A tryptophan sits among acidic side chains on the surface of the secondary thiamine-phosphate synthase enzyme from Actinomycetota. It marks one side of a site that continues across strands and loops bearing valine, leucine, alanine and proline. The binder is a 94-residue miniprotein that meets this target mainly through its second and third helices.

Target sequence: MRSVTTTVEVAAPQRYDYLDLTEELQRAIKDSGVTDGAAIVFCAHTTCALLINEWEDGAMRDFRSRMQHLVPEDVYYAHDDLDRRTQNLEESHERRNGHSHVKAMLLSASSHAIPVIAGEPAFGRWQRLILFEMDEPKERQVLFQVFGE

Starting binder: GKRSVRKFIRFLKRLLEENPNVFKGFARITLRNLIRLFEQRLESGSISLEDILERTRNFIKLLRKHAERKGNKKLLEMVEKIERALREFERENS

Modelled complex:
Amino acid sequence: MRSVTTTVEVAAPQRYDYLDLTEELQRAIKDSGVTDGAAIVFCAHTTCALLINEWEDGAMRDFRSRMQHLVPEDVYYAHDDLDRRTQNLEESHERRNGHSHVKAMLLSASSHAIPVIAGEPAFGRWQRLILFEMDEPKERQVLFQVFGE
Amino acid sequence: GKRSVRKFIRFLKRLLEENPNVFKGFARITLRNLIRLFEQRLESGSISLEDILERTRNFIKLLRKHAERKGNKKLLEMVEKIERALREFERENS
């Protein structure tokens, strides 16, 4: 039984851009020496999401468009109301990102558990591991915890 | 035009491929994904001058900040090369 945790740092160049992290997951599994077990992928941020879906321009454009429509940026969010907000204000900037927290909560996509079979993630033909940036371009940490035999 | 876009993407790809000991971790992953984004949009016909300029400028800022924090002088040299290539790309399309 092995358990190996690695971290990668990444950044999307613009809000609502995607990063394909499948290659990094595959490398983490390979470097761990685990052939049969699981990989936990985890994004330790409140305003981005880990997705497992198809890397196809139309589908990705549709998702971006639908999320912006469902949770608009240009409405009131209490998280952004600095005149009334009292919590977690240390060194806060005045940028509005309440929409990104709501999007992240709706997606509930901080982590996934992915089976490892024969030293590979058990992805279907079209599945990729995708990081979706919903706030602003900045360094994000993604953890890969691989465990098994 | 499309010719200058392809030239810029080829520059980025060559820079990544020819400097594997400099583009590691954050730098490698982030540049590889930027190239993939540009290639995808060029193929679908949805790429614009502004897409390239905005994203590459943001990438330069992120990479410079990362390189400065790590004290990575060789990576800072790569940032400067990318910045020069972007300025030339912008001039070619002004």

All structures and outcomes here are computed predictions, and none has been checked by experiment. Mutations are always in the binder. Each variant is made from, and compared with, the parent, meaning the best design up to that point.

## Variant 1: L37->K

L37, in the second helix, only grazes target P13 and D17. With lysine there, the modelled interface deteriorates, and leucine stays. K37 forms a salt bridge with target D17, but binder Q40 loses contact with target D57. The new ion pair may not repay the cost of drawing a charge partly out of water.

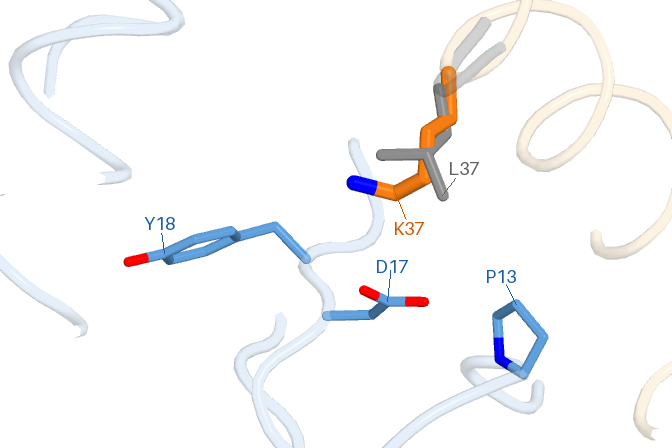
L37->K beside target P13, D17 and Y18, with the old side chain gray, the new one orange and target residues blue. These views use one predicted model apiece and draw its polar contacts as dashes; the text goes by what most predictions agree on, which may be fewer bonds.

## Variant 2: E54->F + R55->Q + R69->Y

In the third helix, E54 and R55 hydrogen-bond to target Q14. R55 also lies against target P13 and pairs with D17, while R69 pairs with target E139. The variant is predicted to bind far worse and is dropped. It cannot be placed reliably on the target, so its contacts are unknown. Removing several charged partners together is a plausible cause.

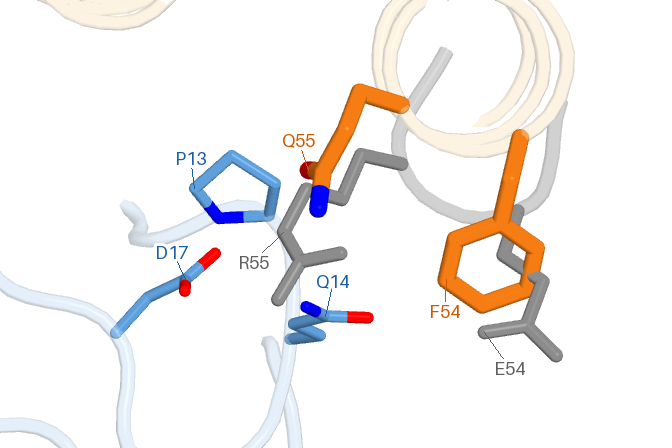
R55->Q and E54->F near target P13, Q14 and D17.

## Variant 3: Q40->M

Q40, in the second helix, rests against target D57. The modelled interface improves with methionine, and this variant becomes the parent. M40 reaches target W55, E56 and M60 as well as D57, and binder S46 gains a hydrogen bond to that aspartate. A flexible, nonpolar side chain probably suits the target's tryptophan and methionine better than an amide does.

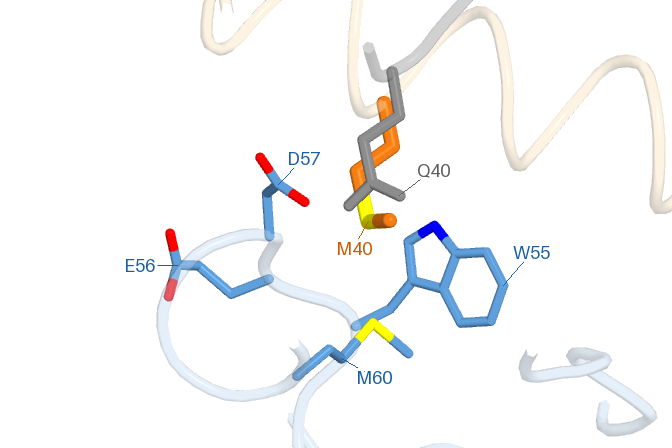
Q40->M among target W55, E56, D57 and M60.

## Variant 4: L37->K

In the new parent, L37 brushes target D17 and W55. Lysine again makes the modelled interaction weaker and is not kept. Its salt bridge to target D17 returns, but binder T30, L34 and R36 lose contacts with target A11, P13 and D20, respectively, although R36 gains target E23. Accommodating the lysine seems to disturb the rest of the helix.

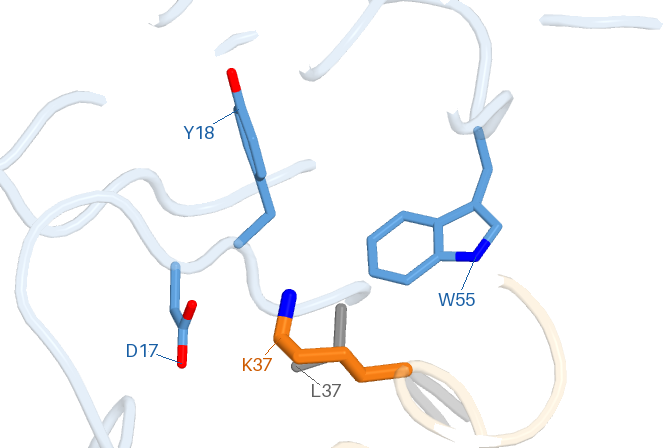
L37->K beside target D17, Y18 and W55.

## Variant 5: T30->V

T30 hydrogen-bonds to the backbone of target A11. Valine, similar in shape but lacking the hydroxyl, leaves predicted binding about the same, so the parent stands. V30 sits against that alanine, and polar contacts appear elsewhere with target E9, E23 and R61. Either the hydrogen bond contributes little or these gains offset its loss.

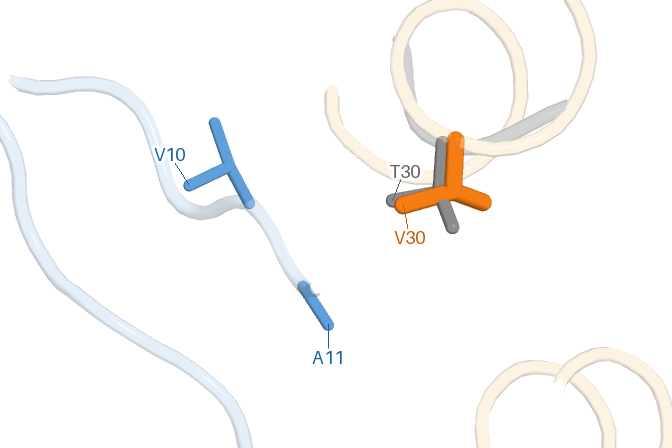
T30->V next to target V10 and A11.

## Variant 6: R36->V + N58->Y + R69->H

R36 pairs with target D20 and touches W55, N58 hydrogen-bonds to the backbone of target P13, and R69 pairs with target E139. The modelled interface deteriorates, and the set is discarded. V36 retains only target W55, Y58 lies against target P13 and P137, and H69 has no lasting partner. The lost salt bridges and backbone hydrogen bonds, including that of binder T30, probably outweigh the added proline contact, though no single mutation can be blamed.

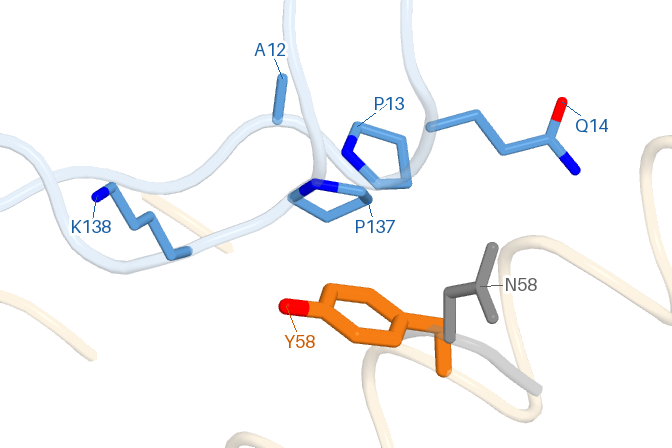
N58->Y near target A12, P13, Q14, P137 and K138.

## Variant 7: R28->Y + I29->V + L37->N

In the parent, R28 makes only glancing contact with target E23 and E24, as L37 does with target D17 and W55. I29 nestles against target V8, V10 and E24. This combination is predicted to bind better, and all three mutations are carried forward.

Y28 hydrogen-bonds to target E23, and V29 keeps the isoleucine's partners. N37 touches target W55 and hydrogen-bonds to the backbone of target Y18. Replacing loose contacts with directed ones may explain the gain, despite some contacts lost by binder L34 and R55. The individual contributions are not separated here.

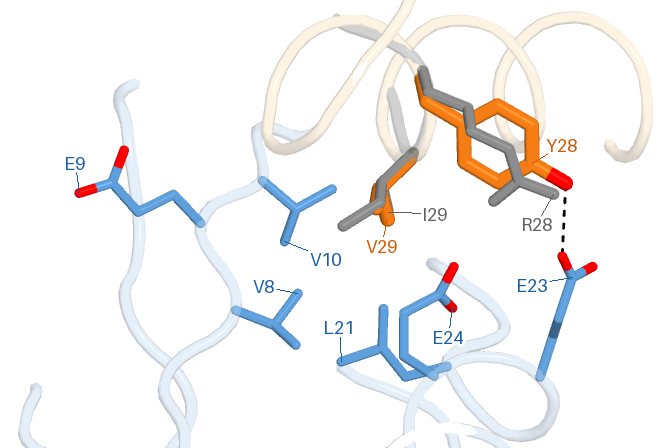
I29->V and R28->Y facing target V8, V10, E23 and E24.

## Variant 8: F26->E + N33->Q + S46->G

F26 covers target E9, V10, A11 and E139. N33 touches target L19 and hydrogen-bonds to the backbone of D20, while S46, in a binder loop, bonds to target D57. The modelled interaction gets much weaker, and the parent is retained. Q33 preserves the backbone bond, but G46 scarcely reaches the target, and E26 brings a negative charge close to target E9 and E139. Repulsion and the missing aromatic ring are likely contributors, though the other mutations may share the cost.

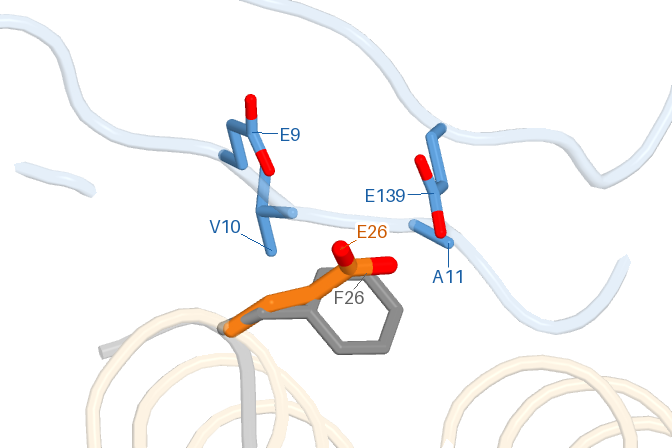
F26->E beside target E9, V10, A11 and E139.

## Variant 9: N33->Y

Here N33, with its hydrogen bond to the backbone of target D20, changes alone. The tyrosine variant is predicted to bind far worse and is set aside. Y33 spreads over target P13, D17, Y18 and L19 and hydrogen-bonds to D17, but the backbone bond is gone. Binder Y28 and V29 also lose target E23 and V8, respectively, suggesting that the bulky ring shifts the helix.

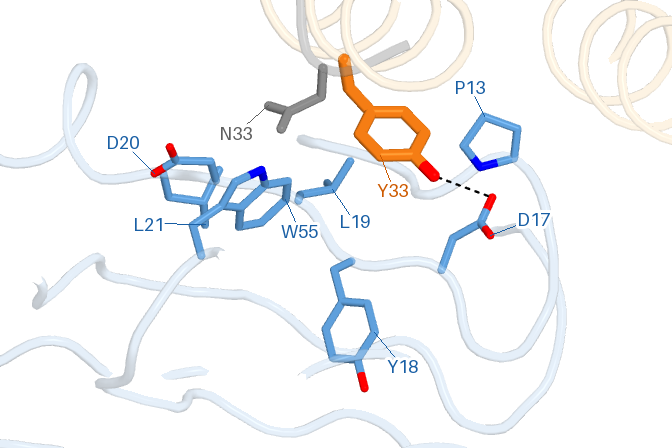
N33->Y amid target P13, D17, Y18, L19 and D20.

## Variant 10: V29->L + R36->K + E54->K

V29 contacts target V8, V10 and E24, R36 meets target D20 and W55, and E54 hydrogen-bonds to target Q14. The modelled interface is essentially unchanged, and the parent stays. L29 additionally reaches target L21, K36 keeps the salt bridge to target D20, and K54 touches target Q14 without bonding. Binder Y28 loses target E23. These positions appear tolerant, although opposing effects could be cancelling.

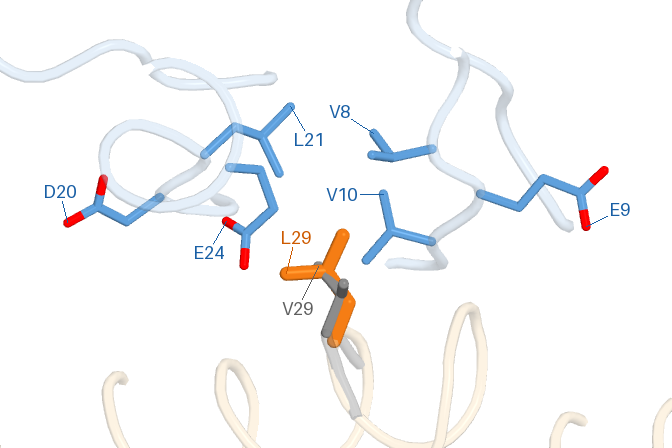
V29->L near target V8, V10, L21 and E24.

## Variant 11: Y28->R + R36->K + R69->K

Y28 hydrogen-bonds to target E23, while R36 and R69 form salt bridges with target D20 and E139, respectively. Predicted binding holds about level, and the mutations are not adopted. R28 pairs with target E24 but lies near binder R27, K36 keeps the arginine's partners, and K69 makes no persistent contact. Lysine again seems an adequate source of positive charge at position 36.

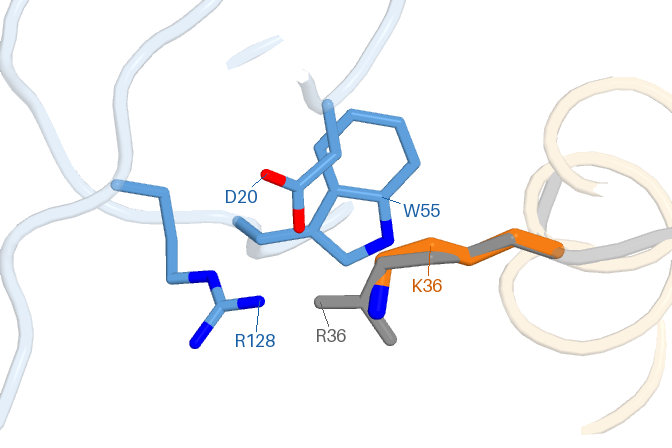
R36->K beside target D20, W55 and R128.

## Variant 12: M40->Q

M40 lies across target W55, E56, D57 and M60. When the original glutamine returns, the modelled interaction gets weaker, so methionine remains. Q40 hydrogen-bonds to target W55 but no longer reaches E56 or M60, and binder N37 loses touch with the tryptophan. As in variant 3, broad nonpolar contact appears to be worth more here than a polar group.

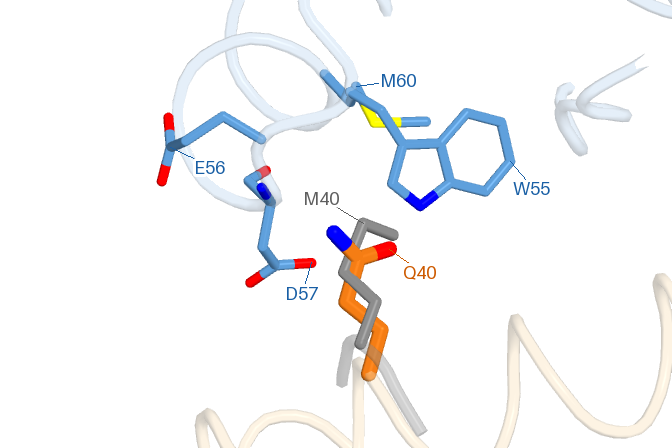
M40->Q among target W55, E56, D57 and M60.

## Variant 13: Y28->R

Y28 leans on target E23 and hydrogen-bonds to it. Restoring arginine alone makes no appreciable difference to the modelled interface, and the parent keeps tyrosine. R28 finds no stable target partner, so the tyrosine's contacts look dispensable. The gain in variant 7 therefore probably owes more to V29, N37 or both.

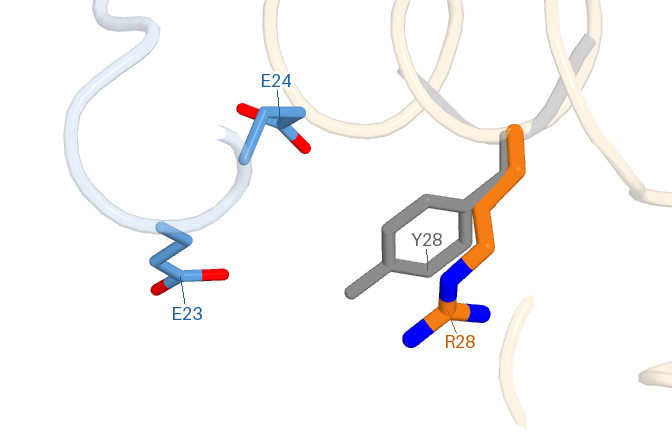
Y28->R next to target E23 and E24.

## Variant 14: F26->S + N37->I + L62->W

F26 spans target E9, V10, A11 and E139, N37 bonds to the backbone of target Y18, and L62 fits against target A11, P137 and K138. The modelled interface deteriorates sharply, and none of the mutations is kept. S26 contacts only target E9, and W62 only target A11. I37 touches target P13, D17 and W55, but its side chain cannot hydrogen-bond. Each position gives something up, so the damage may be shared.

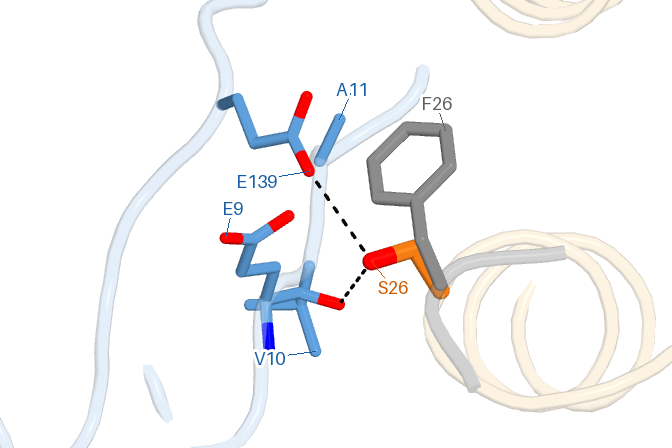
F26->S beside target E9, V10, A11 and E139.

## Variant 15: F26->I + N37->D + E54->R

F26 occupies the patch around target V10, N37 engages target Y18 and W55, and E54 bonds to target Q14. The variant is predicted to bind worse, leaving the parent in place. I26 keeps the phenylalanine's partners and R54 still bonds to target Q14, whereas D37 makes no sustained contact. Aspartate lacks the amide's hydrogen-bond donor and may be repelled by target D17, although the smaller side chain at position 26 could also matter.

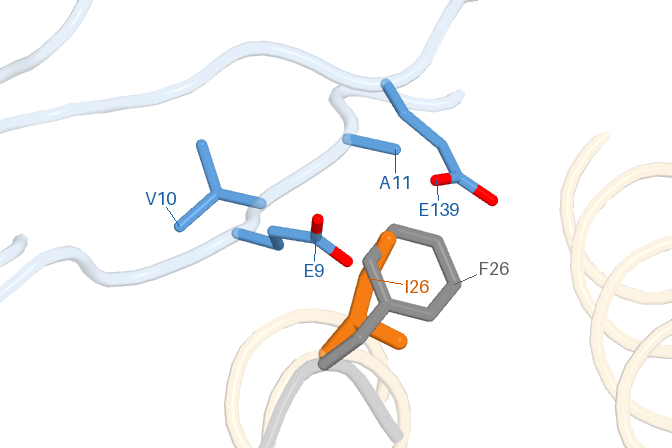
F26->I beside target E9, V10, A11 and E139.

## Variant 16: N33->G

N33 sits against target L19 and D20, bonding to the latter's backbone. With glycine, the modelled interaction gets weaker, and asparagine is retained. G33 only skims target L19, and binder R36 loses contact with target W55. Glycine and tyrosine both forfeit the backbone bond, which points to its importance, and glycine may also loosen the helix.

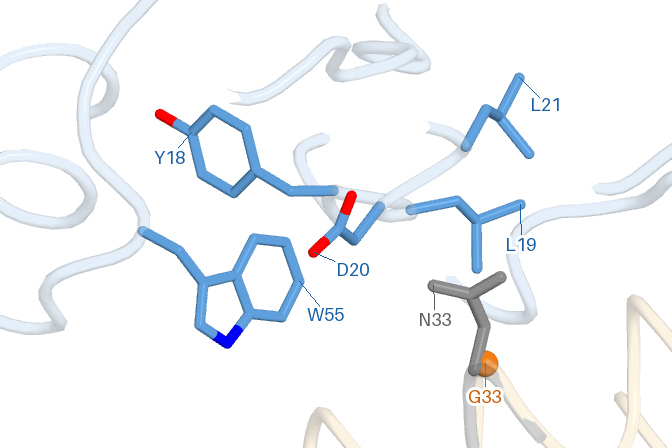
N33->G near target Y18, L19, D20, L21 and W55.

## What the target wants

The best design is variant 7, which carries R28->Y + I29->V + L37->N + Q40->M relative to the start. It is predicted to bind far better than the starting binder, and its interface is modelled with confidence.

Final binder: GKRSVRKFIRFLKRLLEENPNVFKGFAYVTLRNLIRNFEMRLESGSISLEDILERTRNFIKLLRKHAERKGNKKLLEMVEKIERALREFERENS

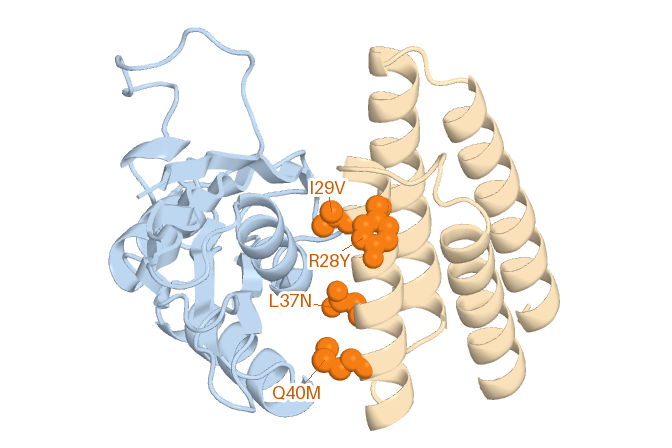
The final complex, with the target pale blue, the binder pale orange and the side chains that differ from the start as orange spheres.

The predictions favor a second helix with nonpolar contacts on either side of a polar center. On one side, binder F26 covers target V10 and A11, accompanied by an aliphatic residue at position 29. On the other, binder M40 meets target W55 and M60, a preference supported by single mutations in both directions. Between them, compact amides at binder positions 33 and 37 bond to the target backbone at D20 and Y18, and arginine or lysine at 36 pairs with target D20.

In the third helix, the favored design keeps R55 against target D17, N58 at target P13 and L62 against target P137, though these are changed only in combinations. Binder positions 28 and 30 tolerate the alternatives tried.

The predictions disfavor tyrosine or glycine at 33, lysine at 37 and glutamine at 40. Less certainly, they argue against acidic or small polar residues at 26 and aspartate at 37. On this acidic surface, they favor preserving backbone hydrogen bonds and nonpolar fit over adding a salt bridge at their expense.